Mutating a minibinder against a plasmid stabilization system protein

The target was a plasmid stabilization system protein from Hyphomicrobiales.

Target sequence: MKLVFDDQALADIENIFRWISQDNAAAAKAVVDRLLGSIELLISFPLIGRVGRESGTFEWVVPRLPYIVVYEIHQHADQVLITAVFHGAQDRSRDTEDSE

Starting binder sequence: SRTARRLGLLAVMADLLVAKERGELPSREELERLLERMRRSREEIKREAAEYLRETAGARSAEARRERRAVAAFFRAQIRQAEELIRLIEEMLQ

Predicted starting complex, target first:
Amino acid sequence: MKLVFDDQALADIENIFRWISQDNAAAAKAVVDRLLGSIELLISFPLIGRVGRESGTFEWVVPRLPYIVVYEIHQHADQVLITAVFHGAQDRSRDTEDSE
Amino acid sequence: SRTARRLGLLAVMADLLVAKERGELPSREELERLLERMRRSREEIKREAAEYLRETAGARSAEARRERRAVAAFFRAQIRQAEELIRLIEEMLQ
């Protein structure tokens, strides 16, 4: 399978870098490198995530980072489409209000 | 592809900021070459954006107009990213 990024997912990754780099450029680079490296696992293990909140999506909590990757599996196109990346603290606040 | 270009610009930005933080900046000559390359890339992105907008000026359906706006926003984000990188390099050359 091949890995494809939606424009929103790219913007999310860039914003994560920007946010952290205000205080620590080396940490920002390390986080983004780990995030991108972890996302590559979805090529081999696309079912590692849970069913996402939006129809047709999956969500995967990136190990040892506070980020959640939203993606779709497009079997016919042989691709994994990354649609968003967000901070778990934002999702936790919304999950508390919207869950159930 | 647009994904590769966008992630490539982020990687260059990250490397420069780390180098600045560590006091390990590239030579003046390397920065000048990178600056010229980034300026060319900015102009190429602008040309591609203009061409896309011209080719899609006839978009009529709500779906087509929405897609056109999204692609235009993507080009604007790439141009802004290139411009930020250019400013960073210019500052380092001072």

Every structure and binding outcome described here came from prediction, and nothing was measured.

The starting binder served as the first template. E21->Y + F74->Q was strongly disfavored by the calculation. In the template, E21 on binder helix 1 hydrogen-bonded to the backbone of target A25 and A26, while F74 on binder helix 3 lay against target D7 and L10. The mutant could not be placed reliably on the target. Losing the carboxylate, the phenyl ring or both may have been responsible.

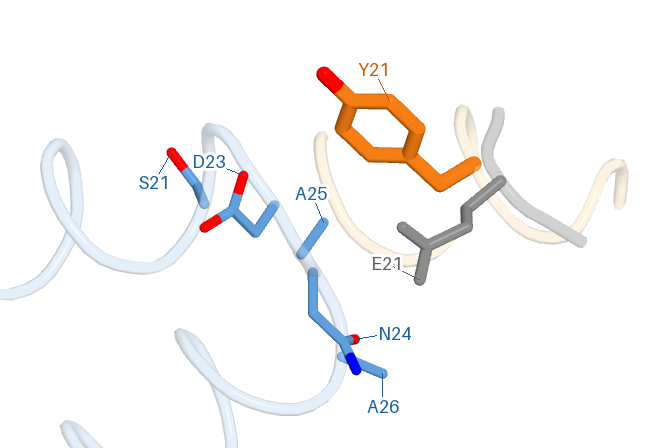
E21->Y near target S21, D23, N24, A25 and A26, with the old side chain gray, the new one orange and target residues blue. Throughout, dashed lines are the polar contacts of just the one model drawn; some don't hold up in repeat predictions, and the text doesn't count them.

A14->F + L17->Y + E21->Y + F74->H was also heavily disfavored. Binder F14 kept target F17 and K29 and reached V32, and binder Y17 stayed on target F17. However, binder Y21 rested against target N24 and A25 without the backbone hydrogen bonds, and binder H74 gained a hydrogen bond to target D7 but left target L10. Binder L10 also came off target F17. New contacts, including a salt bridge from binder R6 to target D7, apparently did not repay the losses.

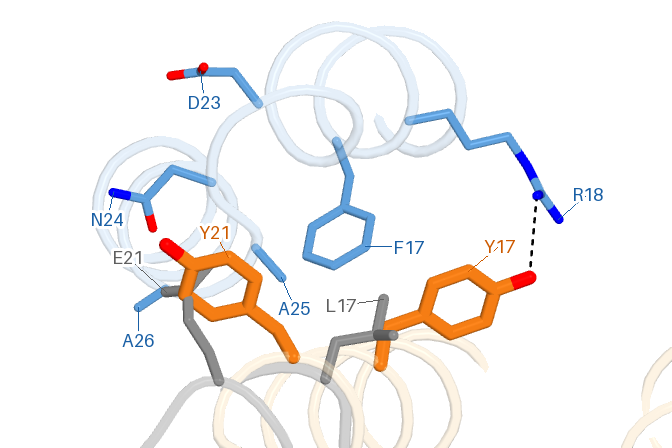
E21->Y and L17->Y beside target F17, R18, D23, N24, A25 and A26.

The calculation disfavored E21->P + A70->T by a wide margin. Binder A70, on helix 3, had only grazed target D7, and the mutant had no dependable binding mode. Proline tends to disrupt a helix and cannot reproduce glutamate's hydrogen bonds to the target backbone, which made it the likelier cause.

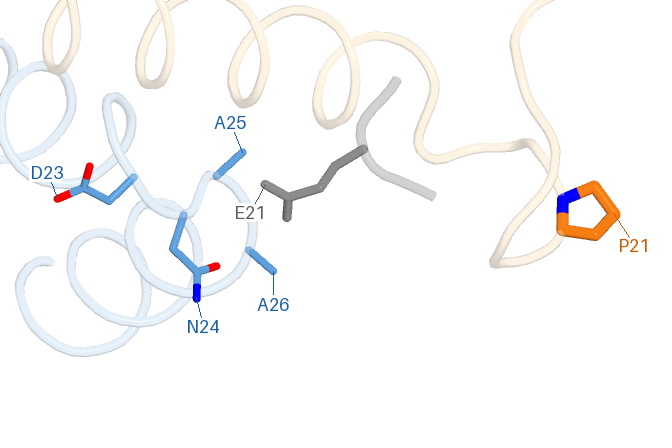
E21->P overlaid on the template's pose, near target D23, N24, A25 and A26.

L10->W + V18->S + F74->K + E84->W was strongly disfavored. Binder L10 had sat against target E14 and F17, binder V18 against target A25 and K29, and binder E84 had formed a salt bridge with target R18. No trustworthy complex emerged. Tryptophan may have crowded position 10, while serine and lysine put polar groups where nonpolar ones had met the target.

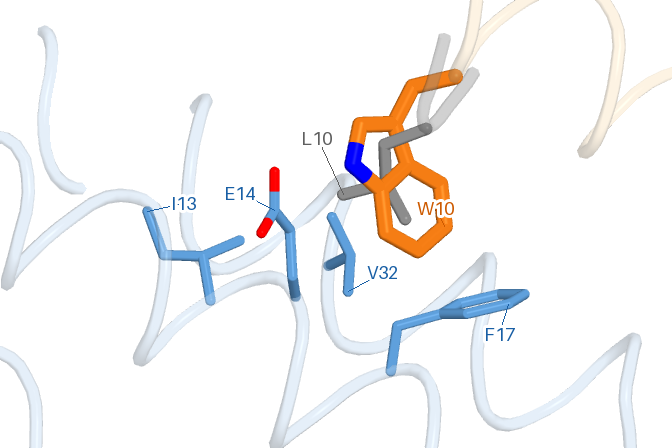
L10->W superimposed on the template's pose, with target I13, E14, F17 and V32.

For T3->L + M13->L + F74->M + E84->Y, the prediction was again far less favorable. Binder T3 had touched target F5 and L10, whereas binder M13 only brushed target F17. The mutations also removed the ring at binder position 74 and the charge at 84. The mutant's placement was uncertain, and no single change could be blamed.

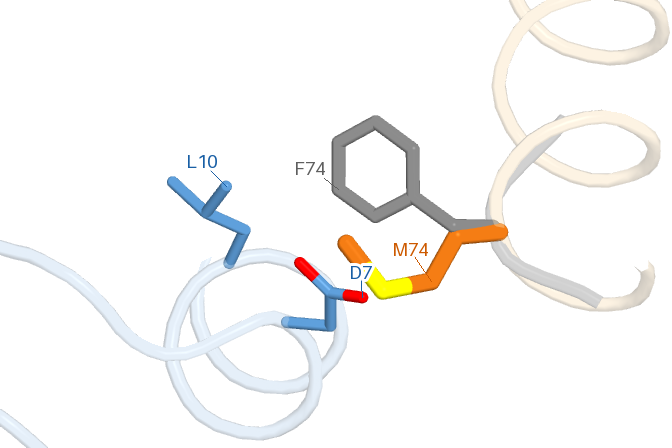
F74->M laid over the template's pose, next to target D7 and L10.

R6->E + A14->L + E21->F + Q81->L was sharply disfavored. Binder R6 had made a salt bridge with target E14, which binder Q81 touched only lightly, and binder A14 had fitted against target F17 and K29. The new contacts could not be established. Glutamate at position 6 plausibly repelled target E14, and phenylalanine at 21 offered no side-chain hydrogen bonds.

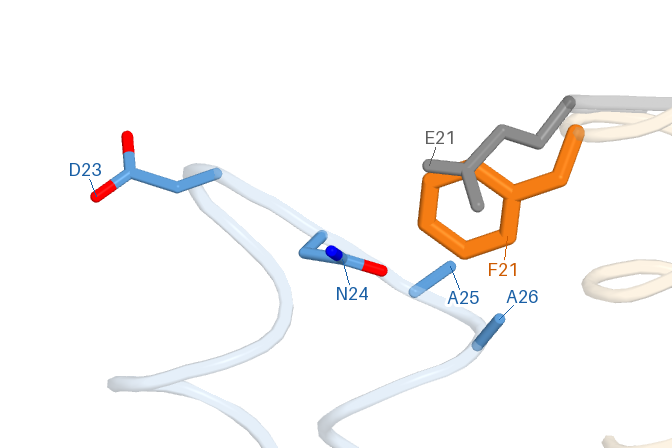
E21->F on the template's pose, with target D23, N24, A25 and A26.

V18->I + A70->R was favored by the calculation and became the template. Binder I18 kept valine's contacts with target A25 and K29 and extended to A26. Binder R70 just brushed target D6, where alanine had brushed D7. Elsewhere, binder R6 gained a salt bridge with target D7, and binder E21 lost its hydrogen bond to target A26. Fuller packing or a positive charge near the target's aspartates could have helped, but this mutant did not separate the two.

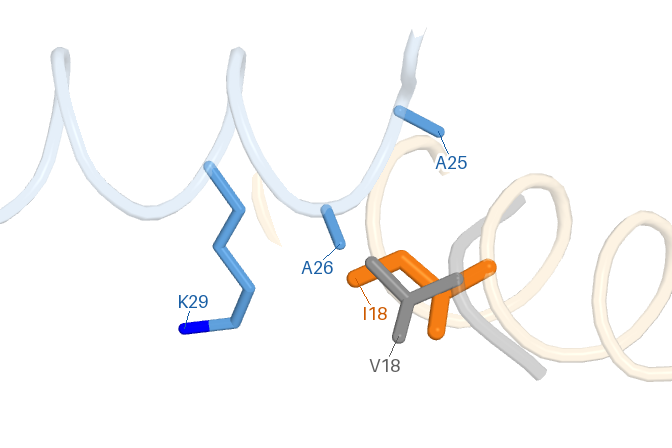
V18->I beside target A25, A26 and K29.

Against the new template, L17->E + R70->Y was strongly disfavored. Binder L17 had covered part of target F17, and the mutant found no reliable position. A carboxylate is a poor partner for an aromatic face, and tyrosine removed the positive charge near target D6, so either mutation could have hurt.

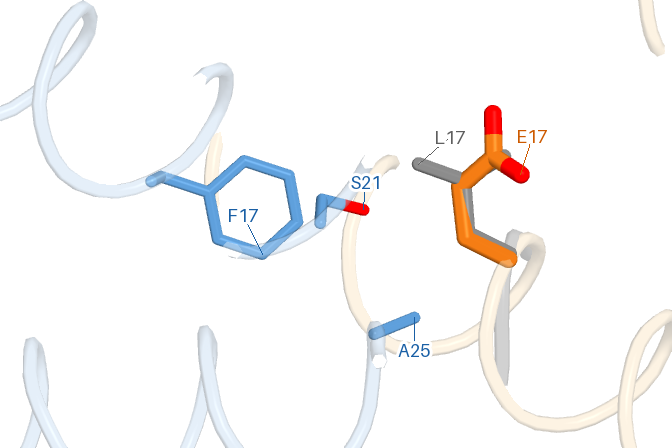
L17->E with target F17, S21 and A25.

L10->V + R70->M was likewise disfavored by a large margin. The predicted complex was too uncertain to read. Valine is shorter than leucine and less suited to a helix, so it may have failed to span target E14 and F17. As before, the charge at binder position 70 was lost in the same step.

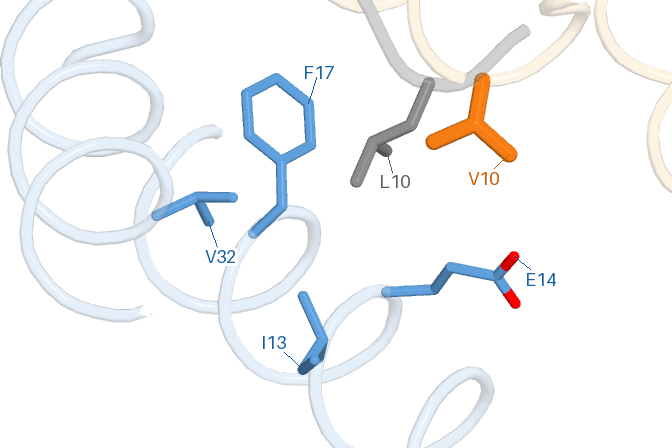
L10->V overlaid on the template's pose, among target I13, E14, F17 and V32.

The calculation heavily disfavored I18->T + E84->D. Binder T18 retained target A26 but lost A25 and K29, and the shorter binder D84 no longer reached target R18. Binder E21 regained its hydrogen bond to target A26, which was not enough. Poorer nonpolar packing at position 18 was a reasonable explanation, although the missing salt bridge may have contributed.

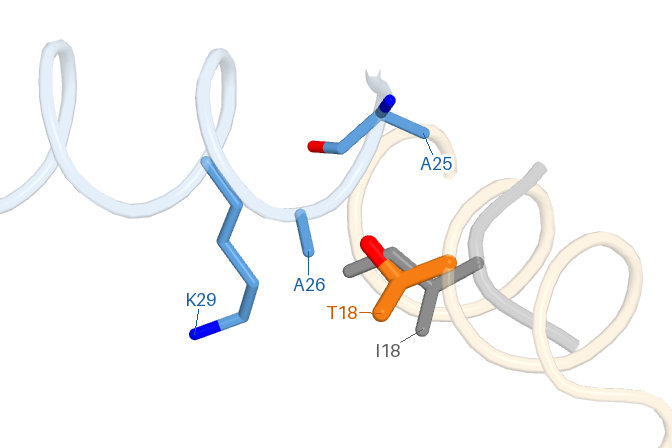
I18->T next to target A25, A26 and K29.

I18->V + L85->A was neither favored nor disfavored, and the template stayed as it was. Here valine reached target A25, A26 and K29 just as isoleucine had, and binder position 85 had no lasting contact in either form. Binder L7 picked up target L36, binder D15 paired with target K29, and binder E21 bonded to target A26 again, while binder F74 left target L10. The extra carbon of isoleucine therefore seemed dispensable.

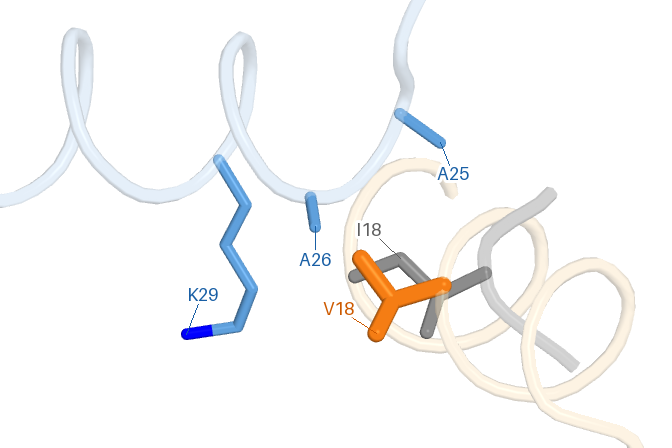
I18->V with target A25, A26 and K29.

M13->R + D15->E proved far less favorable in the calculation. Both binder residues had been marginal on helix 1, with M13 skimming target F17 and D15 skimming target K29, and the mutant gave no credible arrangement. Such light contacts did not explain so large an effect.

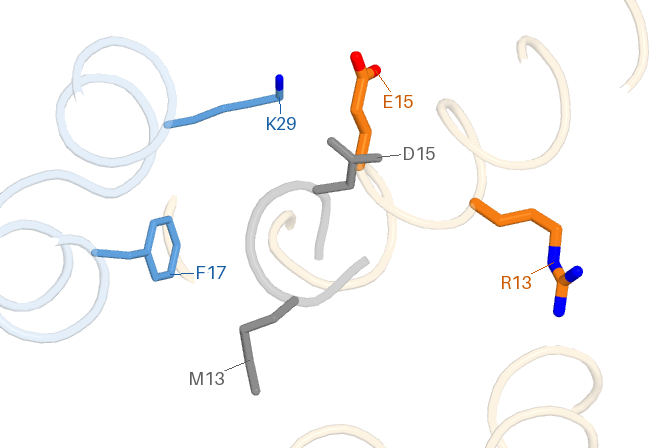
M13->R and D15->E laid over the template's pose, near target F17 and K29.

L17->A + Q81->D was strongly disfavored. In this template, binder L17 lay on target F17 and binder Q81 hydrogen-bonded to target E14. Where the mutant would sit was unclear. Alanine probably left the target's ring less covered, while aspartate replaced a hydrogen-bond donor with a negative charge near an acidic residue.

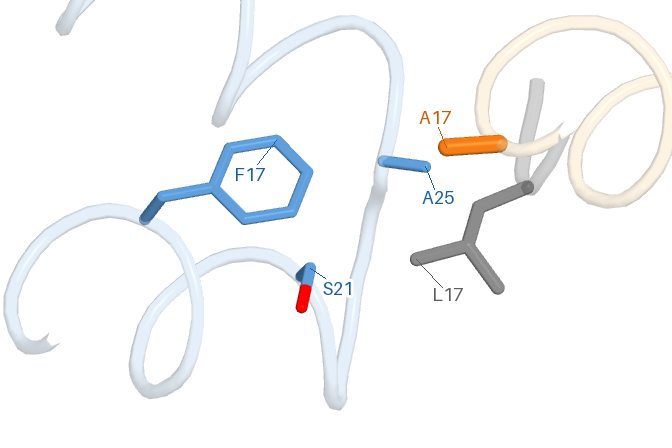
L17->A on the template's pose, beside target F17, S21 and A25.

A62->E + Q78->M was strongly favored, and both mutations entered the template. Neither position, both on binder helix 3, made a persistent target contact before or after. The only gain was between binder L7 and target L36, a contact that had appeared earlier without a net benefit. An effect on the binder's own helices was possible, but the contacts left the result unexplained.

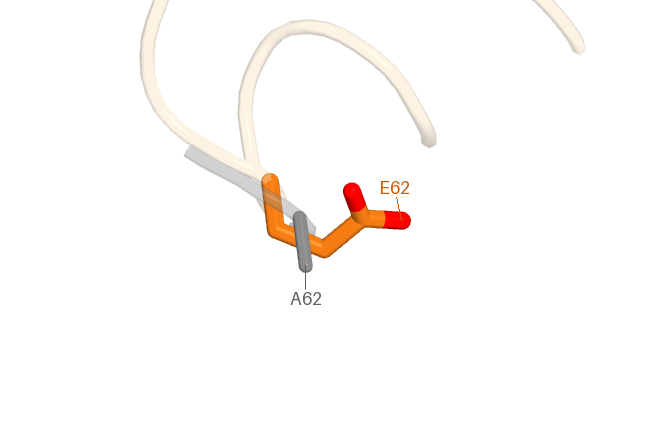
A62->E on the binder, with no target residue close enough to be drawn.

Relative to that template, T3->K + L10->Y + E21->L + R70->K was heavily disfavored. It altered helix 1 where the binder met target F5 and L10, target E14 and F17, and target N24 and A25, and no reliable complex resulted. Leucine could not keep the hydrogen bond from binder position 21 to the target backbone, and tyrosine may have been too bulky at position 10.

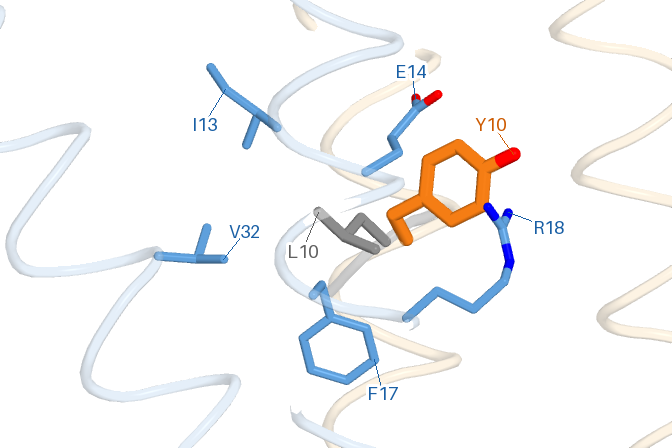
L10->Y superimposed on the template's pose, with target I13, E14, F17, R18 and V32.

The calculation strongly disfavored R6->Y + A73->S. Binder R6 had formed salt bridges with target D7 and E14 and a hydrogen bond to the D7 backbone. Binder Y6 still lay against target L10 and hydrogen-bonded to target E14, but made no ionic pairs. Binder position 73 only grazed target D7 as either alanine or serine, which pointed to the lost positive charge as the likelier cause.

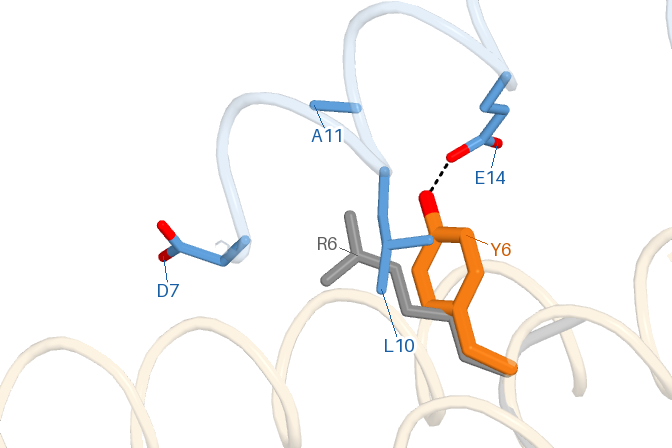
R6->Y among target D7, L10, A11 and E14.

I18->V + E63->A + A77->V + R87->A was favored and was carried forward. Binder V18 kept target A25 and K29 but gave up A26. On helix 3, position 77 lost a faint contact with target D7, and positions 63 and 87 had no stable contact either way. Binder D15 gained a salt bridge with target K29, binder E21 recovered its bond to the target A26 backbone, and binder R70 settled against target D7. Meanwhile, the salt bridges from binder R6 to target D7 and from binder E84 to target R18 disappeared. The benefit could not be assigned to any one mutation.

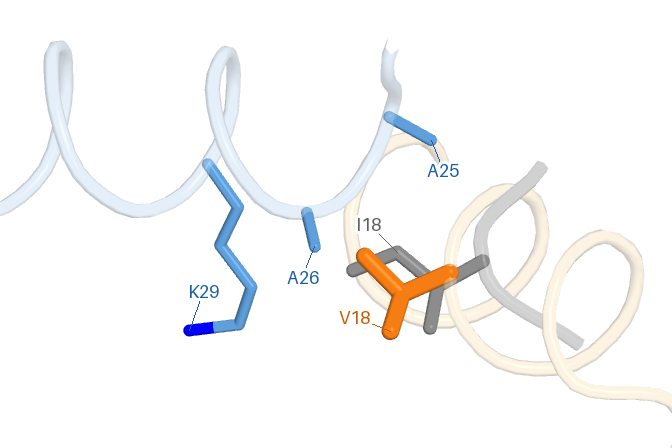
I18->V near target A25, A26 and K29.

This mutant was the best design overall, and the calculation strongly favored it over the start, with a confidently predicted interface. It differed from the starting binder by A62->E + E63->A + A70->R + A77->V + Q78->M + R87->A.

Final binder sequence: SRTARRLGLLAVMADLLVAKERGELPSREELERLLERMRRSREEIKREAAEYLRETAGARSEAARRERRRVAAFFRVMIRQAEELIALIEEMLQ

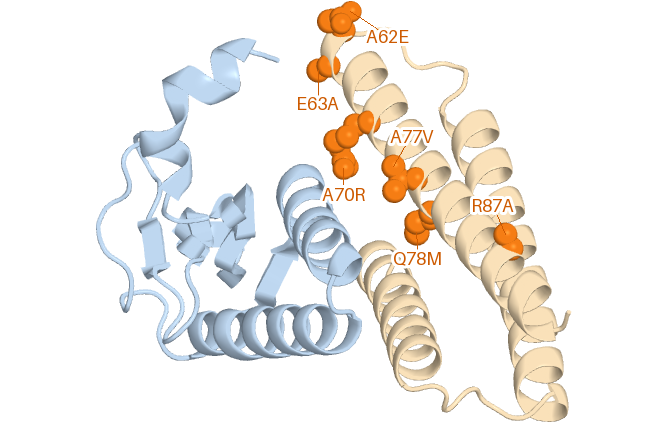
The whole final complex, with the target pale blue, the binder pale orange and the side chains that differ from the start as orange spheres.

The predictions favored a binder whose helix 1 carried most of the interface, and that helix ended with its original sequence. Binder T3 and L7 met target L10, binder L10, A14 and L17 gathered around target F17, and valine or isoleucine at binder position 18 suited target A25 and K29. Charged side chains completed this largely nonpolar strip: binder R6 paired with target E14, binder D15 with target K29, and binder E21 with the backbone of target A25 and A26.

On helix 3, the favored design had F74 against target D7 and L10, a positive R70 in a salt bridge with target D7, and Q81 hydrogen-bonded to target E14. The salt bridge from binder E84 appeared dispensable. Every retained mutation lay on this helix, at a position that initially had little or no target contact.

The predictions disfavored every mutant that replaced binder R6, L10, L17, E21 or F74, enlarged A14, made position 18 polar or exchanged R70, although each of these changes came with others. On that evidence, they favored keeping compact aliphatic side chains around target F17, positive charge near target D7 and E14, and a carboxylate at binder position 21, while avoiding new aromatic bulk or polar groups in the nonpolar strip of helix 1.